Side-chain swaps in a nanobody against a DUF2384 domain-containing protein

The target was a DUF2384 domain-containing protein from Betaproteobacteria.

Target sequence: MAGPLQRIATIKEGVQARRLGELSTALARPQEWLLQLLGLPRTTINRKIRNDQMLTTDQSERVLGLARLIGQVAAIVQQSGDPAGFNAAAWVSDWIEKPNPALGNRRPAEFMDTLAGQEVLAGLLAQMQTGAYA

Starting nanobody, numbered sequentially rather than by an antibody scheme: QVQLVESGGGLVQPGGSLRLSCAASGFTFSSYAMSWVRQAPGEGFEWVSSISSGGSTYDGDSAKGRFTTSRDDAKNTLYLQMSNLQPEDTGVYYCATTAVPGKILLPNSWGQGTQVTVSS

Here is the predicted structure of the unmutated complex.
């Protein structure tokens, strides 16, 4: 049974482009959506998928950043003591497209195509975690 | 479509009181936990309080002893009664839903906020 930490250890050697399909399925979104979200070049990535090639280091890091955000949400809910029935990927998939006042009414999706943007979102989610301990 | 509209903010003197309301529509209000969250100018968001679908309240440190959260499921309305307000309570107050019924863990849907200003 592979957890997020197991997948990260595997990913340090590079993420196979073909594995984007797993993430797309988990988010219940078309693969095209995922490429746009992460700022991944459509033609290049589609070729890599067909040829069973690895993503570059920077492309792999952006994919990892999304997986990390999903894992962060799962951890927050697990700390609430009632994780049953919660689907962190589905929650992120919905949340990421909604305008957020903490982001000047921009969608979190607009921040996902850079590592710095992903860190802003991770910080935002960490601030929301405070409510889990009350 | 979920809609949340806050009201009741305004300018008050230190020690004063305000009652905030949040009118909800587009979902089954009585089935969801709700939160109050605030943001001071130039700061991040601070959780103020939550109320479960069953009416149990949970208060953040800033609200404890001074603020009372309630809900009226017949009116689809969430309330925050604030008393003994101080300048550090100044900010925009938002109501929010959560995707996890019964608790406010991760706000998903937000209102536009209502401004509360506590000043002499």
């Amino acid at each position: 049974m592979a957890g997020p930490l197991q997948r990260i250890a595997t990913i340090k050697e590079g993420v196979q482009a073909r594995r984007l399909g797993e993430l797309s399925t988990a988010l219940a979104r078309p693969q095209e959506w995922l490429l746009q979200l992460l700022g991944l070049p459509r033609t290049t990535i589609n070729r890599k998928i067909r040829n069973d090639q690895m993503l570059t280091t920077d492309q792999s890091e952006r994919v990892l950043g999304l997986a990390r955000l999903i894992g962060q949400v799962a951890a927050i809910v697990q700390q609430s003591g009632d994780p049953a029935g919660f689907n962190a990927a589905a929650w992120v998939s919905d949340w990421i497209e909604k305008p957020n006042p903490a982001l000047g009414n921009r969608r979190p999706a607009e921040f996902m195509d850079t590592l710095a943007g992903q860190e802003v979102l991770a910080g935002l989610l960490a601030q929301m975690q405070t409510g889990a301990y009350a | 479509q979920v809609q949340l509209v806050e009201s009741g903010g305004g300018l008050v003197q230190p020690g004063g009181s305000l009652r905030l309301s949040c009118a909800a529509s587009g979902f089954t209000f009585s089935s969801y936990a709700m939160s109050w969250v605030r943001q001071a100018p130039g700061e991040g968001f601070e959780w103020v309080s939550s109320i479960s679908s069953g009416g149990s309240t949970y208060d953040g440190d800033s609200a404890k002893g001074r603020f009372t959260t309630s809900r009226d499921d017949a009116k689809n309305t969430l309330y925050l009664q604030m008393s003994n307000l101080q300048p550090e309570d100044t900010g925009v107050y938002y109501c929010a839903t959560t995707a996890v019924p019964g608790k406010i863990l991760l706000p998903n849907s937000w209102g536009q906020g209502t401004q509360v200003t506590v000043s002499s």

All structures and binding effects described here were computed, not measured.

1. L105A, in the nanobody's CDR3 loop, likely gave a poorer binder than the parent (the best design so far, here the starting one). The swap shortened a hydrophobic side chain, but neither design could be reliably placed on the target, so no contact explained the difference.

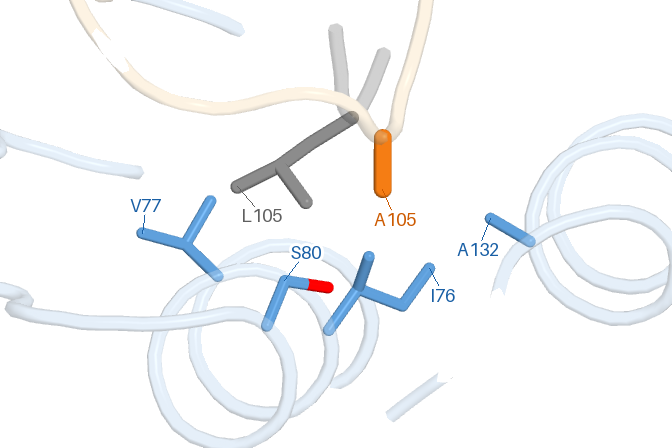
L105A near target I76, V77, S80 and A132, with the old side chain gray, the new one orange and target residues blue. These views use one predicted model apiece and draw its polar contacts as dashes; the text counts only contacts that most of the models share.

2. Bearing S109N, also in CDR3, the binder was predicted to bind with about unchanged strength. An amide replaced a hydroxyl, the binding position remained uncertain, and the starting design stayed the parent.

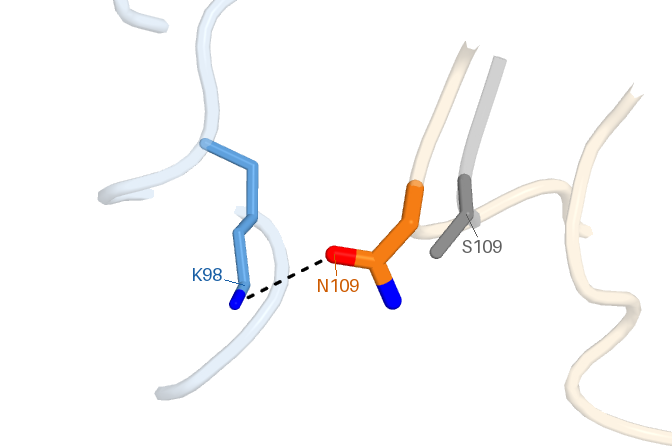
S109N beside target K98.

3. In comparison to the parent, the binder carrying L105A/P107T in CDR3 showed a predicted gain in affinity. A well-defined complex appeared, with A105 packed against target L125 and T107 grazing target W91 and W95. Replacing proline may have freed the loop to settle, but P107T was never tested alone, so the gain belonged to the pair. This variant became the parent.

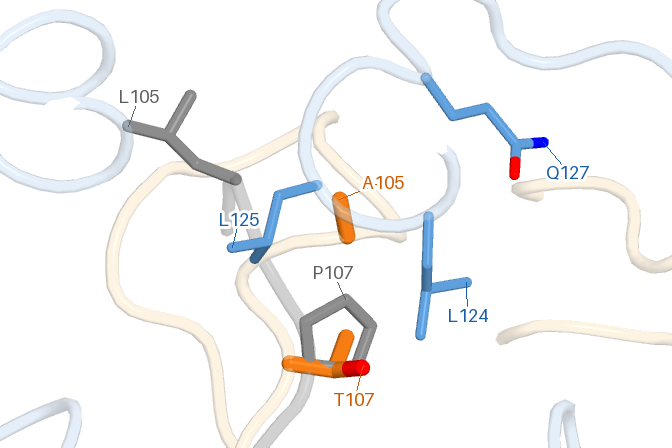
L105A/P107T near target L124, L125 and Q127, with the old binder superimposed on the new pose.

4. When L106Y was put into CDR3, predicted affinity fell sharply. L106 had rested on target I76 and W91, whereas the tyrosine variant had no dependable placement. That hydrophobic patch probably suited leucine's shape better than a rigid, hydroxyl-bearing ring.

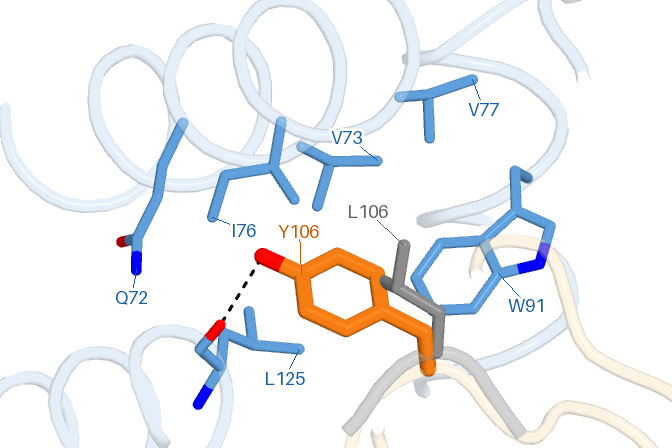
L106Y with target Q72, V73, I76, V77, W91 and L125.

5. Relative to the parent, T107D seemed in the model to strongly disfavor complex formation. T107 had only brushed target W91 and W95, yet with aspartate the binding position became uncertain. A negative charge close to target D94 and E97 was a plausible cause.

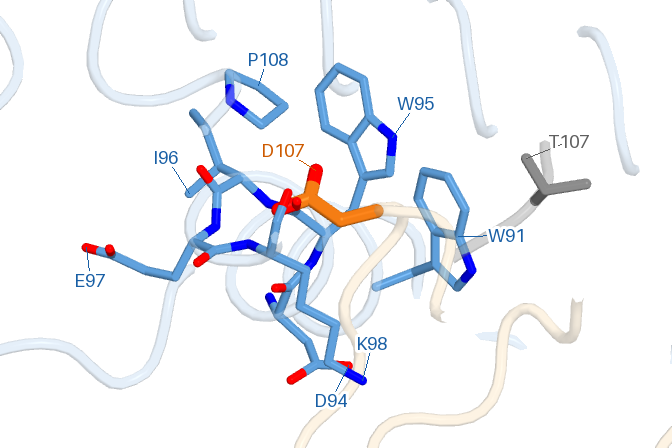
T107D overlaid on the parent's pose, with target W91, D94, W95, I96, E97, K98 and P108.

6. I104L in CDR3 likely gave a much better binder than the parent. I104 had made only glancing contact with target Q129, while L104 packed against target G131. Moving the side-chain branch away from the backbone may have eased the loop's fit, though this modest contact hardly explained so large a gain. The swap was carried forward.

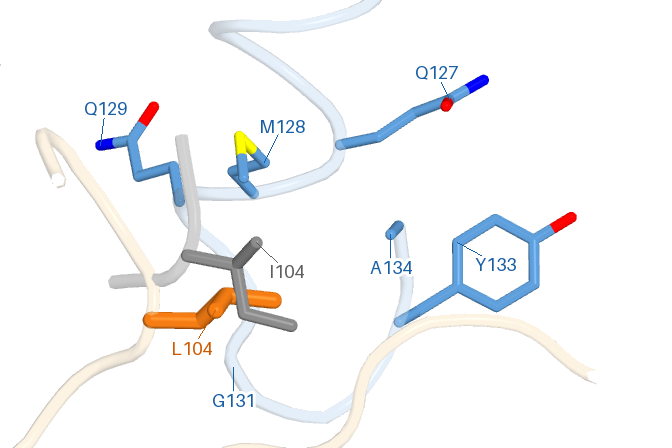
I104L with target Q127, M128, Q129, G131, Y133 and A134.

7. Bearing A99D in CDR3, the binder was predicted to bind far less strongly. A99 had sat against target F86 and W91, and the variant lacked a well-defined complex. Burying a carboxylate against these aromatic rings would probably cost water contacts with little in return.

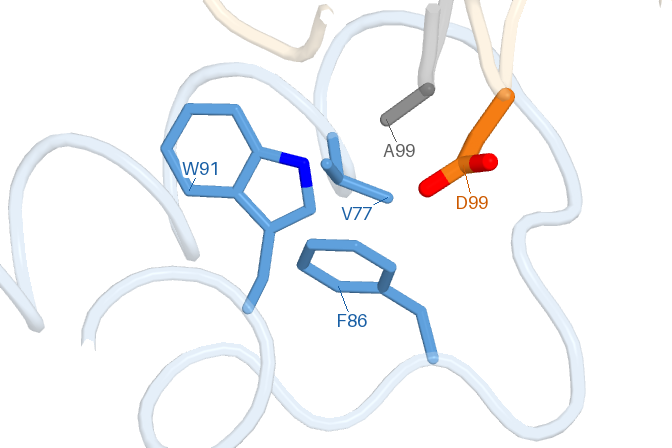
A99D with target V77, F86 and W91.

8. In comparison to the parent, the binder carrying S109N now showed a predicted gain in affinity. S109 had hydrogen-bonded to target K98, and N109 both bonded to and packed against that lysine, although binder N108 lost its own bond to it. The swap, neutral in variant 2, apparently helped once the loop had a defined seat. It joined the parent.

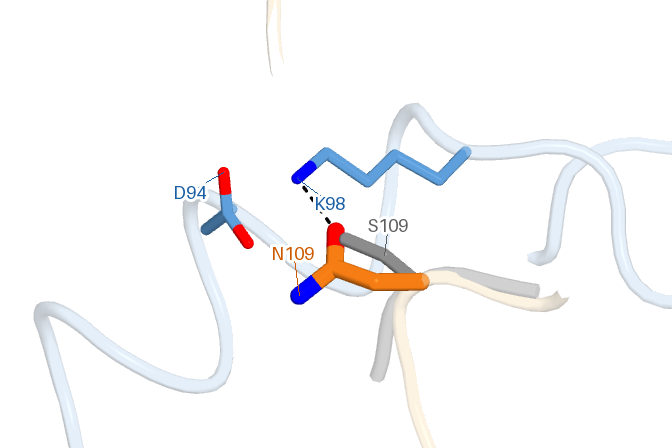
S109N with target D94 and K98.

9. When T107L was put into the binder, predicted affinity held roughly steady. Like threonine, leucine merely skimmed target W91 and W95, suggesting that neither the hydroxyl nor extra hydrophobic bulk mattered much here. The parent kept T107.

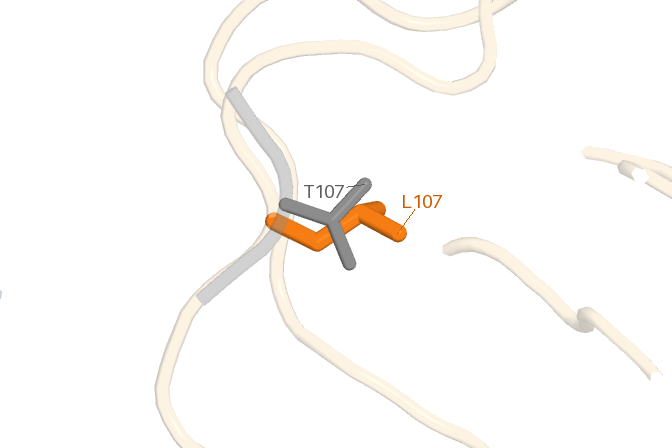
T107L, with no target residue near enough to be drawn.

10. Relative to the parent, K103I/A105Y in CDR3 seemed in the model to strongly disfavor complex formation. K103 had lain against target S80 and M128, and A105 had formed a backbone-to-backbone hydrogen bond with target Q127. The variant could not be reliably placed. Losing lysine's long, flexible chain or crowding that backbone pairing could each have been responsible.

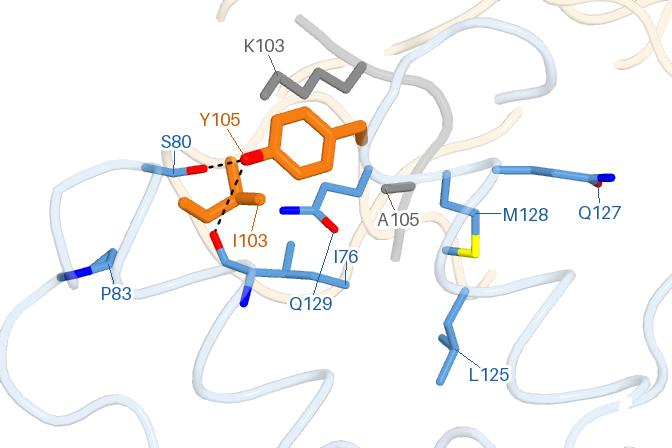
K103I/A105Y with target I76, S80, P83, L125, Q127, M128 and Q129.

11. L106F likely gave a much poorer binder than the parent. F106 kept leucine's contacts with target V73, I76 and W91 and added L125, but the binder shifted. Some CDR3 contacts formed, including a hydrogen bond between the A105 backbone and target W95. However, framework F45 and Y94 left target A102 and P101, respectively, and binder K103 left target S80. The ring apparently fitted only by displacing the rest of the interface.

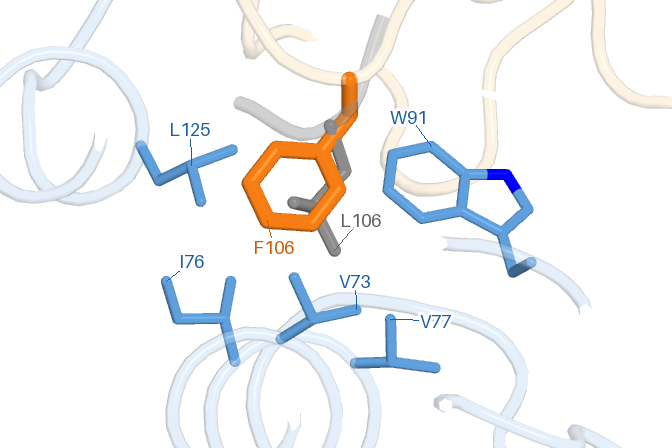
L106F with target V73, I76, V77, W91 and L125.

12. Bearing N108R in CDR3, the binder was predicted to bind far less strongly. N108 had packed on target W91 and W95 and hydrogen-bonded to target D94. Arginine retained the packing, formed a salt bridge with D94 and bonded to the W91 backbone, while binder V100 lost contact with target I76. The local contacts looked favorable and did not explain the loss, although the longer side chain may have unseated the loop.

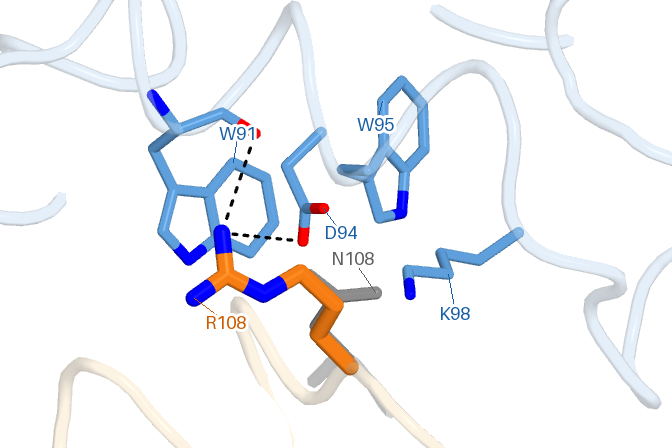
N108R with target W91, D94, W95 and K98.

13. In comparison to the parent, the binder carrying L106I showed a large predicted loss of affinity. Isoleucine kept target I76 and W91 but traded V73 for V77, and binder V100 came off I76. New backbone hydrogen bonds from framework F45 and W47 to target Y133 and G131, respectively, did not compensate. With tyrosine and phenylalanine also disfavored, the site appeared to select for leucine's shape beyond hydrophobicity alone.

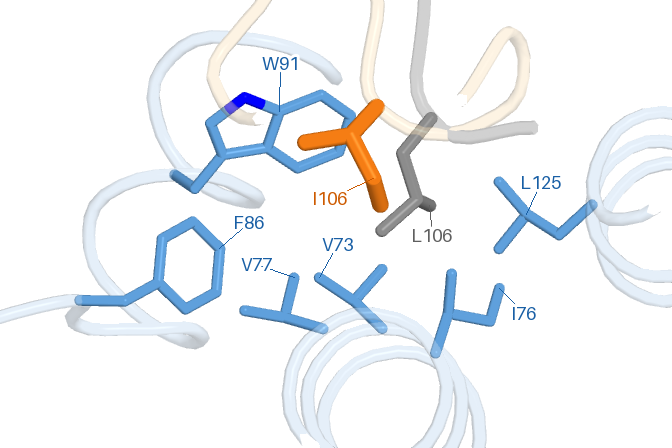
L106I with target V73, I76, V77, F86, W91 and L125.

14. When G102Y was put into CDR3, predicted affinity fell steeply. Binder G102 had scarcely reached target Q129, whereas tyrosine packed on target S80 and hydrogen-bonded to its backbone. Binder K103 gained contact with Q129, but V100 again lost target I76. Glycine may have permitted a turn that a larger residue distorted.

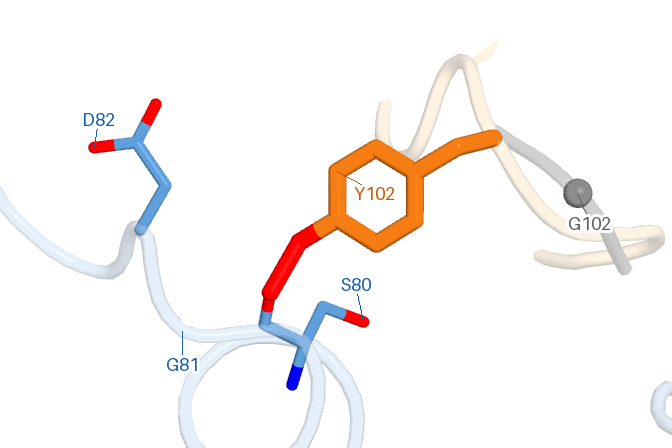
G102Y with target S80, G81 and D82.

15. Relative to the parent, L104S seemed in the model to strongly disfavor complex formation. By this stage L104 lay only loosely against target Q127, M128 and Q129, yet serine left the binder without a reliable placement. Such light contacts did not account for the effect, so leucine may have served mainly to shape the loop.

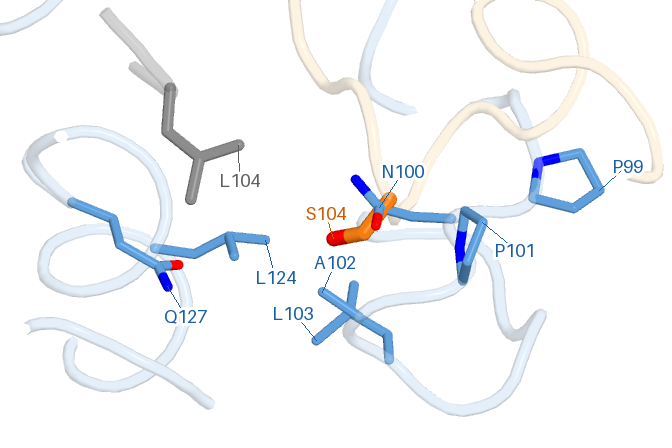
L104S overlaid on the parent's pose, with target P99, N100, P101, A102, L103, L124 and Q127.

16. A99V/N108G likely gave a much poorer binder than the parent. V99 reached target W91 in addition to F86, the residue A99 had packed on. G108 gave up asparagine's bond to target D94 and only grazed target W91, W95 and K98. Binder V100 and K103 also lost target I76 and S80, respectively. Removing the amide or crowding position 99 could each have contributed, and the two were not separated.

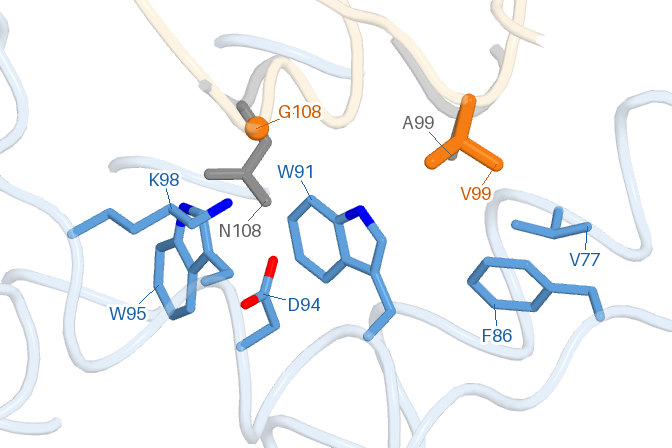
A99V/N108G with target V77, F86, W91, D94, W95 and K98.

17. Bearing T107H, the binder was predicted to bind less strongly. Histidine added a faint contact with target M128 to those with W91 and W95, and binder A99 gained packing on W91. However, binder V100, K103 and N109 lost their packing on target I76, S80 and K98, respectively. Since leucine had been tolerated, the rigid polar ring was a likelier cause than size alone.

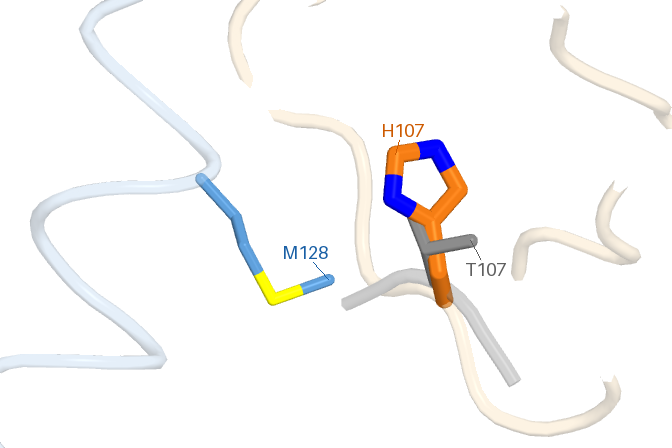
T107H beside target M128.

18. In comparison to the parent, the binder carrying A105L showed a large predicted loss of affinity. The restored leucine packed on target M128, G131 and Y133, and its backbone hydrogen bond moved from target Q127 to M128. Binder L104 reached target I76, while V100 left I76 and S80, and K103 left S80. In this seated loop, unlike the starting design of variant 1, alanine was favored, probably because it preserved the backbone alignment.

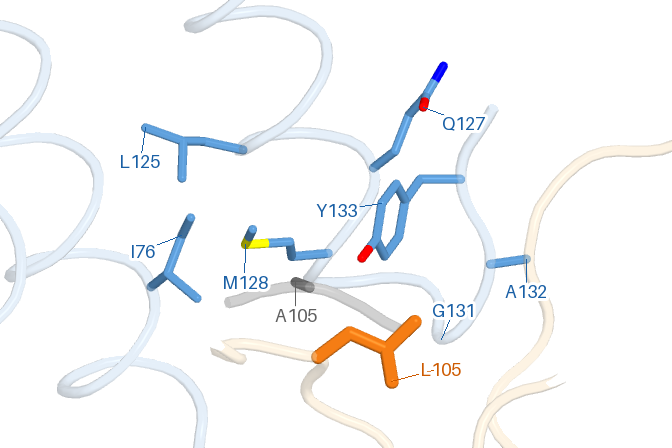
A105L with target I76, L125, Q127, M128, G131, A132 and Y133.

The best design overall was variant 8, carrying I104L/L105A/P107T/S109N. It was predicted to bind far better than the starting nanobody and had a confidently modelled interface.

Final sequence: QVQLVESGGGLVQPGGSLRLSCAASGFTFSSYAMSWVRQAPGEGFEWVSSISSGGSTYDGDSAKGRFTTSRDDAKNTLYLQMSNLQPEDTGVYYCATTAVPGKLALTNNWGQGTQVTVSS

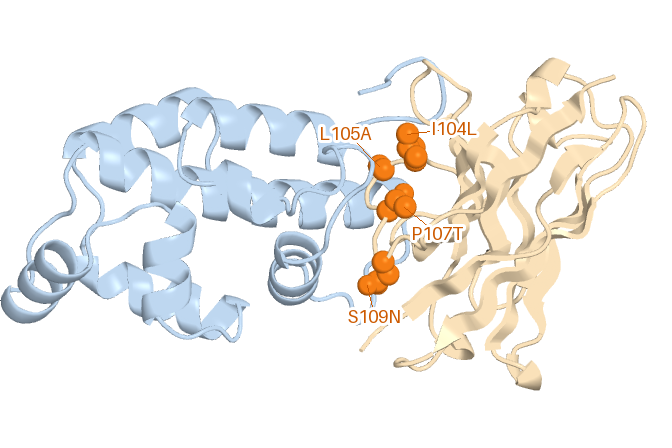
The final complex, with the target pale blue, the binder pale orange and side chains differing from the start as orange spheres.

For this target, the predictions favored a CDR3 with compact nonpolar side chains on a largely helical, hydrophobic surface: L106 on target V73, I76 and W91, V100 on target I76, V77 and S80, and A99 on target F86. Binder K103 lay against target S80 and M128, and a small residue at 105 allowed backbone pairing with target Q127. Neutral amides suited the polar edge, with N108 bonding to target D94 while resting on W91 and W95, and N109 engaging target K98. The framework completed the interface, with F45, Y94 and W110 on target P101, F45 also on target A102, and E46 on target Y133.

The predictions also favored binder G102 and L104 despite their light contacts, and accepted threonine or leucine at 107. They disfavored aspartate at 99 or 107, histidine at 107, arginine at 108, bulk at 102 or 105, and every tested replacement of L106. Added local contacts repeatedly accompanied weaker predicted binding when others, most often that of binder V100 with target I76, were lost.